The target is the flagellar protein FlbD from Ligilactobacillus, or possibly one domain of it. Its site is made mostly of strands and loops, where charged side chains lie among prolines, valines and a tryptophan.

Target sequence: MIELTAWSGEKFYLNPDMIVRIDERPDTVITLTDGTPIVVKDTAKEAVEKITAYRRLVFSGLLDANATEDDYKSSENDRELGENG

The starting binder is an antibody Fv: VH: DVQLQESGPSLVKPSQTLSLTCSVTGDSDSNNAISWIRKFPGNRLEYMGYVSSGGNIGYNPSLKSRISITRDTSKNQYYLDLNSVTTEDTATYYCANQLRGYWGQGTLVTVSA VL: DIVLTQSPATLSVTPGNSVSLSCRASQSVELFLHWYQQKSHESPRLLIKYAKQRQSGIPSRFSGSGSGTDFTLSINSVETEDFGMYFCQQSGEDISTFGGGTKLEIK

Folding the sequences together gives this model.
């Protein structure tokens, strides 16, 4: 979830996986997968930065496979578990 | 309490440059998206161009060779220059933050010899 | 350029009756269609954005519908302050276009 600001000043959370595109028309418009347009106070750049930061956190969690059971096949899961490709 | 106001000359001679300023007050945000729109005699509206919240600029292709839109974010001012005007550029000129519903009052510019 | 065709050009109505104004686009603009009212000597007033979203402060008798190429502005129980020009605007491309307008006048 990323936090965005409506033009009313209210903050809300949006699932970035539901975003099809972000436009500046000339205000920032986020188009959802169902075609619904959402106008936000954030700039397009700010929204993209928040999406990028969210995904870095998610991927960091995947790569940073917690070895609470350090020997549970997790040694090969270091930085490169998701990178067995 | 956001307010937009256009300012500039009301009379311009053909072949000169029309220069207008849009001043935004009552808004502490520097991320204003501003459109320039004109209304001709006979109630036809034409979208001239914009500066986006992120600072990107777009121009109507019919005007692209003679239009310039700029901004000064420190003054919260937005500028329109239209070069080489003719009498067909006579119109009421508006600046707007359209999707917030804020429009300037409009300024009539007459192009006459 | 996307051409917006508004019909009718003039619509005469008795206050209290309901009306519908049409805006048709030459190609799909999805939901990127907006409606404005403009009275004499006033700036345009945003009524409906993105085909169906009523702007804050706009009376509930105004509503919008449609998507793609065919759009309608509906005014239920027209009041005397509703007379004036109505324009549609598309923002489905980088540079917007406006319709030619519908004049709403007293019958």
């Amino acid at each position: 979830m990323i936090e965005l600001t409506a033009w009313s000043g209210e903050k809300f959370y949006l699932n970035p996986d539901m975003i099809v595109r972000i436009d500046e028309r000339p205000d920032t418009v986020i188009t959802l997968t169902d075609g619904t347009p959402i106008v936000v106070k954030d700039t397009a750049k700010e929204a993209v930065e928040k999406i990028t930061a969210y995904r870095r956190l998610v991927f960091s969690g995947l790569l940073d496979a917690n070895a609470t059971e350090d020997d549970y096949k997790s040694s090969e899961n270091d930085r490169e578990l998701g990178e067995n490709g | 309490d956001v307010q937009l106001q256009e300012s500039g000359p009301s009379l311009v001679k053909p072949s000169q440059t029309l220069s207008l300023t849009c001043s935004v007050t009552g808004d502490s945000d520097s991320n204003n998206a501003i459109s320039w729109i004109r209304k001709f005699p006979g109630n036809r509206l034409e979208y001239m161009g914009y500066v986006s919240s992120g600072g990107n600029i777009g121009y109507n292709p019919s005007l692209k060779s003679r239009i310039s839109i700029t901004r000064d974010t420190s003054k919260n001012q937005y500028y329109l220059d239209l070069n080489s005007v003719t009498t067909e550029d006579t119109a009421t000129y508006y600046c707007a933050n359209q999707l917030r519903g804020y429009w300037g009052q409009g300024t009539l510019v007459t192009v006459s010899a | 350029d996307i051409v917006l065709t508004q019909s009718p050009a003039t619509l005469s109505v008795t206050p209290g009756n309901s009306v519908s104004l049409s805006c048709r686009a030459s190609q799909s603009v999805e939901l990127f269609l907006h409606w404005y009212q403009q009275k004499s000597h006033e700036s345009p007033r945003l009524l409906i954005k993105y085909a169906k979203q009523r702007q804050s402060g706009i009376p509930s008798r105004f509503s919008g519908s449609g998507s793609g190429t065919d759009f309608t502005l509906s005014i239920n129980s027209v009041e005397t302050e509703d007379f004036g020009m109505y324009f549609c605007q598309q923002s489905g491309e980088d540079i917007s276009t406006f319709g030619g307008g519908t004049k709403l006048e007293i019958k």

Numbering runs sequentially along each chain. Binder residues are marked VH or VL, and unmarked residues belong to the target. All structures and outcomes here are computed predictions, so real binding may differ. Each candidate is compared with the parent, the best design up to that point.

The first candidate carries VH A33P in CDR-H1. The original alanine has no contacts to describe, because the starting design cannot be placed reliably on the target. With proline, predicted binding is far stronger, and this candidate becomes the parent. VH Pro33 rests against Trp7, Pro26 and Asp27. Its compact ring probably suits the tryptophan and proline surfaces, and its restricted backbone may also steady the loop.

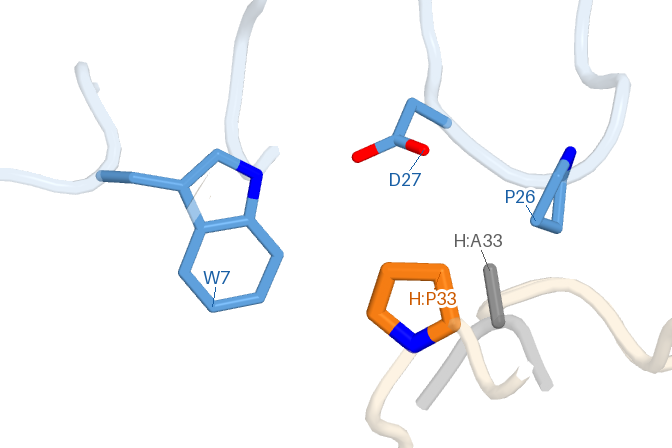
VH A33P beside Trp7, Pro26 and Asp27, with the old side chain in gray, the new one in orange and the target's residues in blue. Dashes in these pictures mark polar contacts in a single prediction; some don't hold up in repeat predictions, and the text doesn't count them.

VH D29R is paired with VL L31R. In the parent, VH Asp29 of CDR-H1 forms a salt bridge with Lys41, while VL Leu31 of CDR-L1 grazes Gly35 and Pro37. The pair is predicted to weaken binding and is dropped. VH Arg29 lies against Lys41 and hydrogen bonds to its backbone, and VL Arg31 bonds to the backbone of Asp34 and Gly35. Trading a salt bridge for neighbouring positive charges may outweigh these bonds, though neither replacement is tested alone.

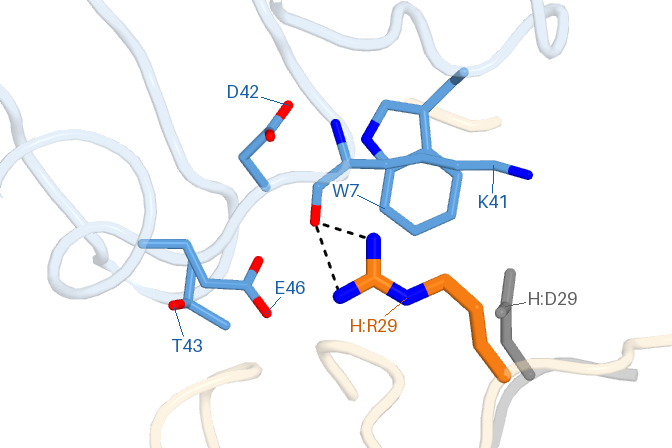
VH D29R with the target's Lys41 and nearby Trp7, Asp42, Thr43 and Glu46.

VH Y50F removes the hydroxyl from a CDR-H2 tyrosine that lies against Arg25 and Pro26. The candidate is a poorer predicted binder. Phenylalanine keeps only the Pro26 contact. VL Gly92 gains a backbone hydrogen bond to Arg25, but VL Asp94 loses its contact with that residue, and the VH Gly54 backbone loses its bond to Glu24. The hydroxyl seems to help seat this target loop between the two chains.

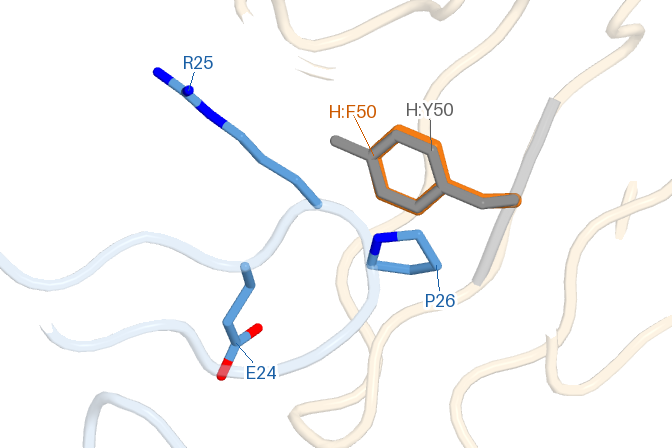
VH Y50F next to Glu24, Arg25 and Pro26.

In CDR-L1, VL F32L replaces a phenylalanine in faint contact with Val29 and Thr31. Predicted binding is about the same, so the parent stays. The leucine makes similarly light contact, now with Arg21 and Pro37. Exchanging one loosely engaged hydrophobic side chain for another apparently matters little.

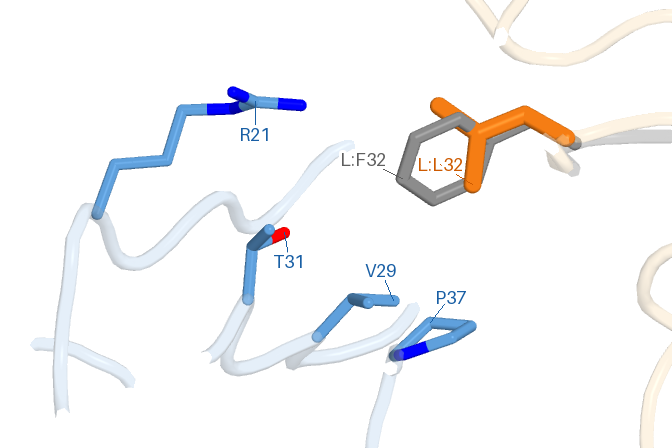
VL F32L among Arg21, Val29, Thr31 and Pro37.

VH Y50S puts a small polar residue in place of the tyrosine that meets Arg25 and Pro26. By the model, this candidate is less likely to bind. Serine holds Pro26 but not Arg25. VL Phe32 picks up contact with Arg25 as VL Asp94 loses it, and the bond from VH Gly54 to Glu24 disappears. A hydroxyl on so short a side chain presumably cannot reach where tyrosine's does.

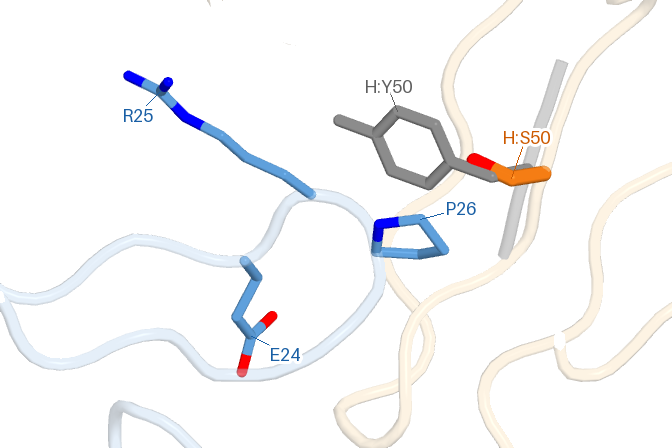
VH Y50S with the target's Glu24, Arg25 and Pro26.

VH P33R exchanges the proline nestled against Trp7, Pro26 and Asp27 for a long, charged residue. Predicted binding is far weaker, and the Fv no longer has a dependable position on the target. Arginine is probably too large for this spot, and it lacks proline's backbone constraint.

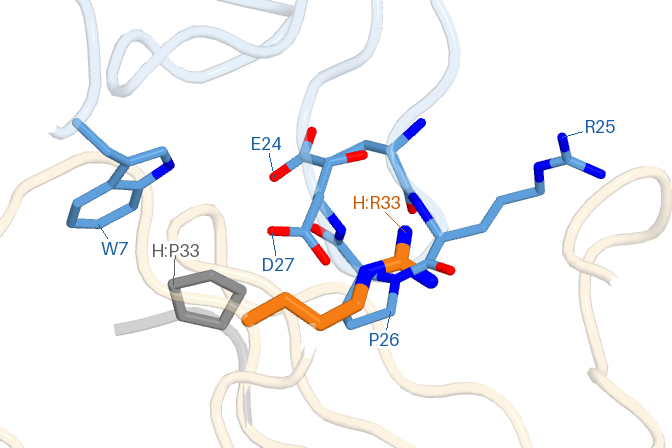
VH P33R laid onto the parent's pose, with Trp7 and Glu24 through Asp27.

VH N56S and VH L99M come together. VH Asn56 in CDR-H2 only brushes Glu24, and VH Leu99 in CDR-H3 sits against Asp27. The candidate is predicted to bind about as well as the parent and is not kept. Both new residues repeat the old contacts. Elsewhere, VL Leu31 settles against Pro37 and the VL Gly92 backbone bonds to Arg25, while VH Tyr50 and VL Asp94 lose Arg25 and VH Gly54 loses its bond to Glu24. These shifts may cancel, and the share of each replacement is unknown.

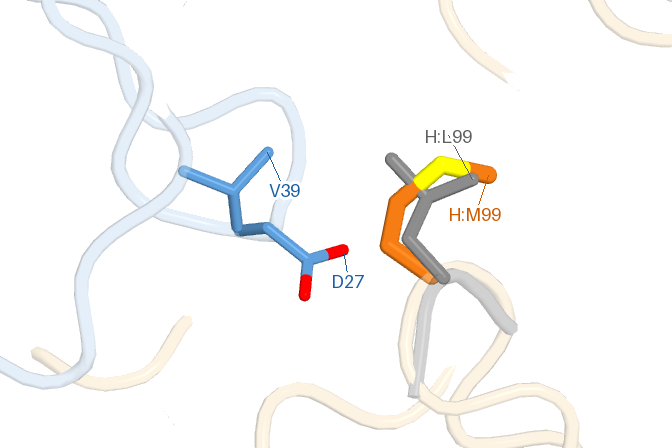
VH L99M near Asp27 and Val39.

Another candidate combines VH P33I with VH S53T. The proline contacts Trp7, Pro26 and Asp27, and the CDR-H2 serine skims Trp7, Glu24, Pro26, Lys41 and Thr43. The result is a far poorer predicted binder, with no trustworthy placement. Both new side chains branch close to the backbone and may crowd the surface around Trp7 and Pro26. Losing the proline is a plausible cause, but the two effects cannot be separated.

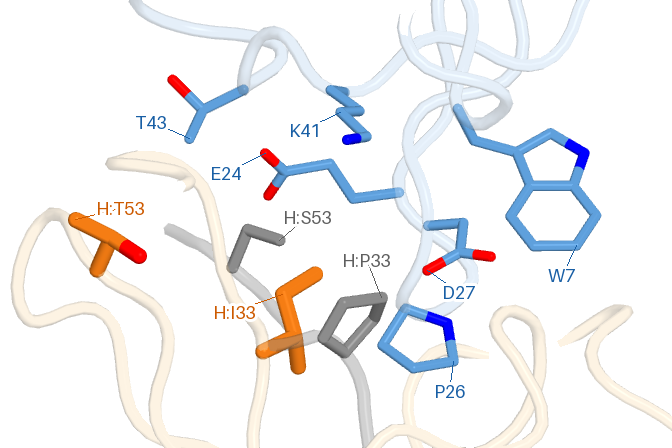
VH P33I and VH S53T with Trp7, Glu24, Pro26, Asp27, Lys41 and Thr43.

VL G92T adds a side chain to a CDR-L3 glycine that is just within reach of Arg25. It is predicted to weaken binding. The threonine's backbone hydrogen bonds to Arg25, but neighbouring VL Ser91 loses its own backbone bond to that residue. This exchange does not by itself explain the decline; the loop may need glycine's flexibility.

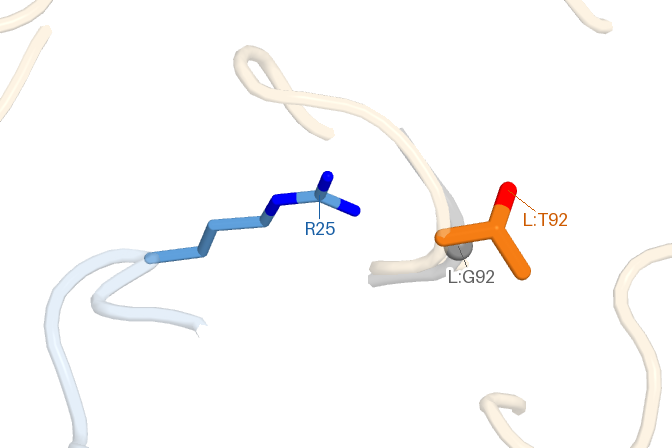
VL G92T beside the target's Arg25.

With VH Y50V, a short, branched hydrophobic residue replaces the tyrosine lying along Arg25 and Pro26. The candidate is far less likely to bind, by the model, and no reliable complex emerges. Valine has neither the tyrosine's reach nor its hydroxyl, although there are no contacts to show why it fares worse than serine.

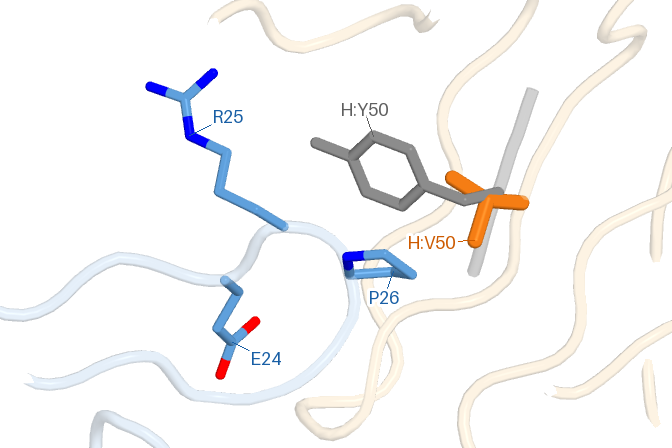
VH Y50V alongside Glu24, Arg25 and Pro26.

VH V51P alters the adjacent CDR-H2 residue, which has only marginal contact with Pro26. This candidate is predicted to bind far worse, and its position on the target becomes uncertain. Since valine contributes so little directly, the cause is probably structural. Proline removes a backbone hydrogen bond donor and could distort the strand leading into the loop.

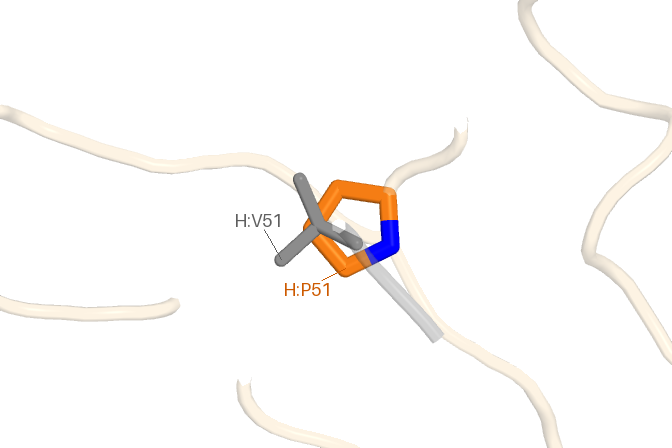
VH V51P laid onto the parent's pose, with no target residue close enough to draw.

VH P33A restores the original alanine, together with VL D94Y in CDR-L3. In the parent, the proline meets Trp7, Pro26 and Asp27, and the aspartate leans on Arg25. Predicted binding is weaker. Alanine keeps Pro26 and Asp27 but misses Trp7, while the tyrosine keeps Arg25 and hydrogen bonds to Asp23. New hydrogen bonds also link VH Asn31 to Lys41, VH Ser53 to Pro26 and VL Gly92 to Arg25, but VH Tyr50 loses Arg25 and VH Leu99 loses Asp27. The lost packing seems to outweigh the added bonds. Still, this candidate differs from the start only by VL D94Y and can be placed on the target, so the tyrosine may help in that setting.

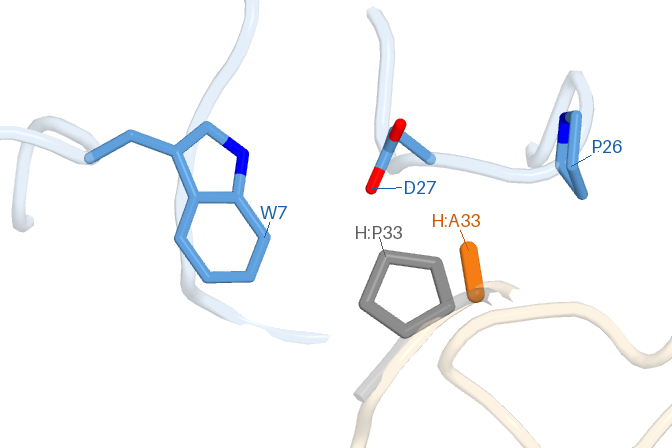
VH P33A with Trp7, Pro26 and Asp27.

VH P33T substitutes a residue of similar size for the proline facing Trp7, Pro26 and Asp27. The replacement is predicted to weaken binding greatly, leaving no credible arrangement of the complex. Size alone is evidently not enough, which suggests that proline's ring shape or rigidity is what counts.

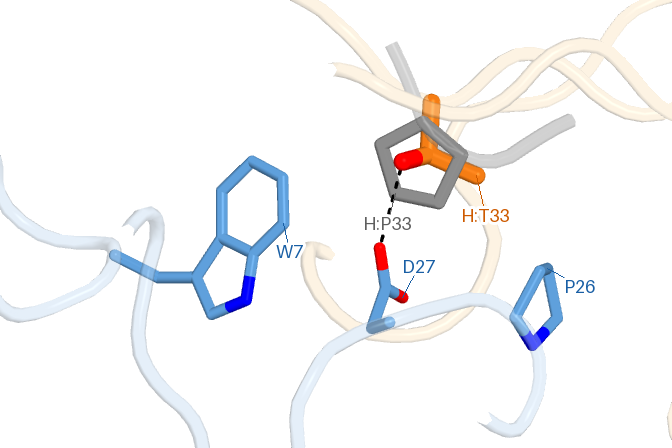
VH P33T next to Trp7, Pro26 and Asp27.

VH S53R and VH G54S change neighbouring CDR-H2 positions. The serine lightly touches Trp7, Glu24, Pro26, Lys41 and Thr43, and the glycine's backbone hydrogen bonds to Glu24. The candidate is a better predicted binder, and both replacements pass into the parent. VH Arg53 stretches along Trp7 and Lys41 and bonds to the Lys41 backbone. VH Ser54 preserves the backbone bond to Glu24 and adds one from its hydroxyl. Arginine's long side chain suits an aromatic neighbour, and serine suits a carboxylate, so either or both could be responsible.

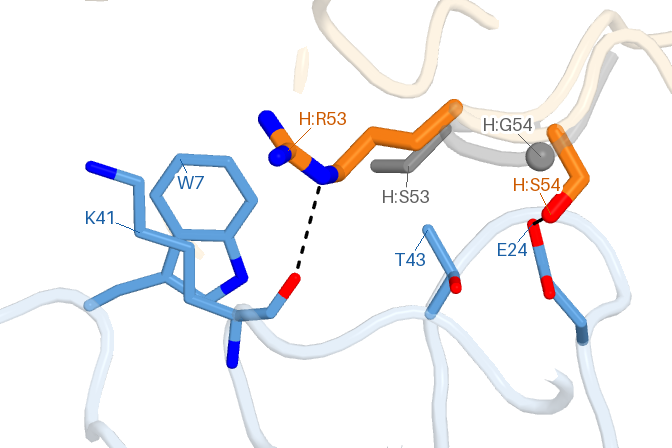
VH S53R and VH G54S among Trp7, Glu24, Lys41 and Thr43.

On this parent, VH Y50E brings a negative charge to where tyrosine contacts Arg25 and Pro26. The candidate is predicted to bind worse. Glutamate keeps Pro26 but forms no salt bridge with Arg25. VH Asn56 gains a hydrogen bond to Glu24, while VH Ser54 loses its backbone bond there. A complementary charge appears to be no substitute for the hydroxyl-bearing ring.

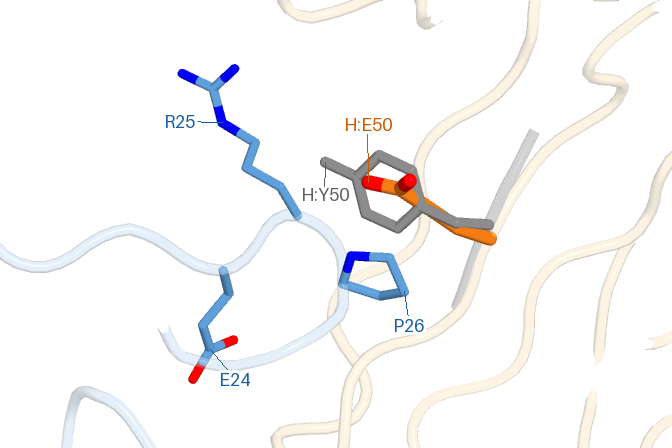
VH Y50E near Glu24, Arg25 and Pro26.

VH N32I places a hydrophobic residue in CDR-H1, where asparagine scarcely reaches Trp7. Predicted binding is essentially unchanged, and the asparagine stays. Isoleucine does sit against Trp7, but VH Arg53 gives up that contact and meets Thr43 instead. One partner for the tryptophan seems simply to displace another.

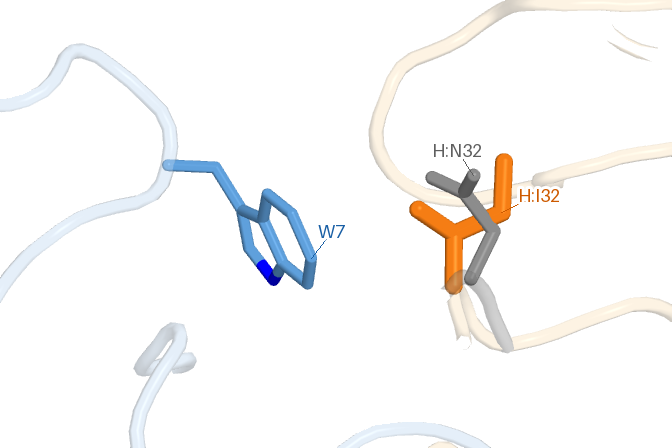
VH N32I beside the target's Trp7.

VH L99M is now made alone, replacing the CDR-H3 leucine that rests on Asp27. It is predicted to strengthen binding and is carried forward. Methionine also rests on Asp27, so the contacts do not explain the gain, though its flexible, unbranched chain may fit more comfortably. The same replacement brought no net change when paired with VH N56S. That partner may have masked a benefit, or the benefit may depend on the altered CDR-H2.

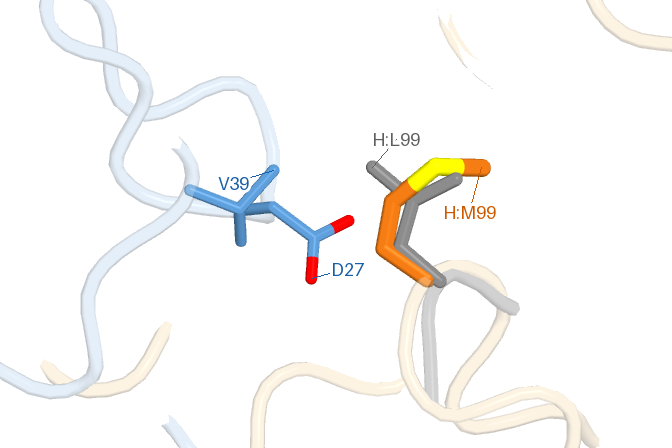
VH L99M with the target's Asp27 and Val39.

The best design overall carries VH A33P, S53R, G54S and L99M, with VL unchanged. It is predicted to bind far better than the start, and its interface is modelled with confidence.

Final sequence: VH: DVQLQESGPSLVKPSQTLSLTCSVTGDSDSNNPISWIRKFPGNRLEYMGYVSRSGNIGYNPSLKSRISITRDTSKNQYYLDLNSVTTEDTATYYCANQMRGYWGQGTLVTVSA VL: DIVLTQSPATLSVTPGNSVSLSCRASQSVELFLHWYQQKSHESPRLLIKYAKQRQSGIPSRFSGSGSGTDFTLSINSVETEDFGMYFCQQSGEDISTFGGGTKLEIK

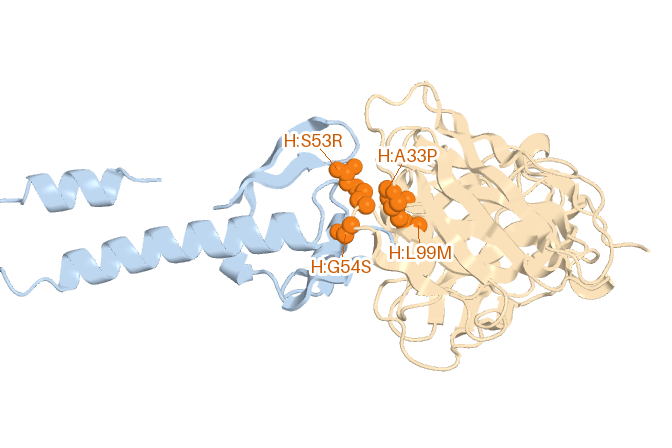
The whole final complex, with the target in pale blue, the binder in pale orange and the side chains that differ from the start as orange spheres.

The predictions favor a binder that surrounds the target loop from Glu24 to Asp27 while also covering Trp7 and Lys41. The clearest preferences are for proline at VH 33, against Trp7, Pro26 and Asp27, and tyrosine at VH 50, against Arg25 and Pro26. Arginine at VH 53 and serine at VH 54 are favored as a pair, the first reaching Trp7 and Lys41 and the second joining VH Ser52 in hydrogen bonding to Glu24. In that setting, methionine is preferred to leucine at VH 99. VH Asp29 supplies an acidic partner for Lys41, and VH Arg100 adds contact with Trp7.

On the other chain, VL Leu31, VL Phe32 and VL Tyr50 cover the hydrophobic patch of Val29, Pro37 and Val39, with leucine tolerated at VL 32. VL Glu30 pairs with Arg21, and Arg25 is held by VL Asp94 and the backbones of VL Ser91 and VL Glu93. Most of these VL contacts are not tested individually.

The predictions argue against arginine or threonine at VH 33, any of the tested substitutes for VH Tyr50, proline at VH 51, threonine at VL 92, and arginines placed together at VH 29 and VL 31. New hydrogen bonds accompany stronger predicted binding when they add to the existing interface, and bring no gain here when they cost established packing, a salt bridge or another bond.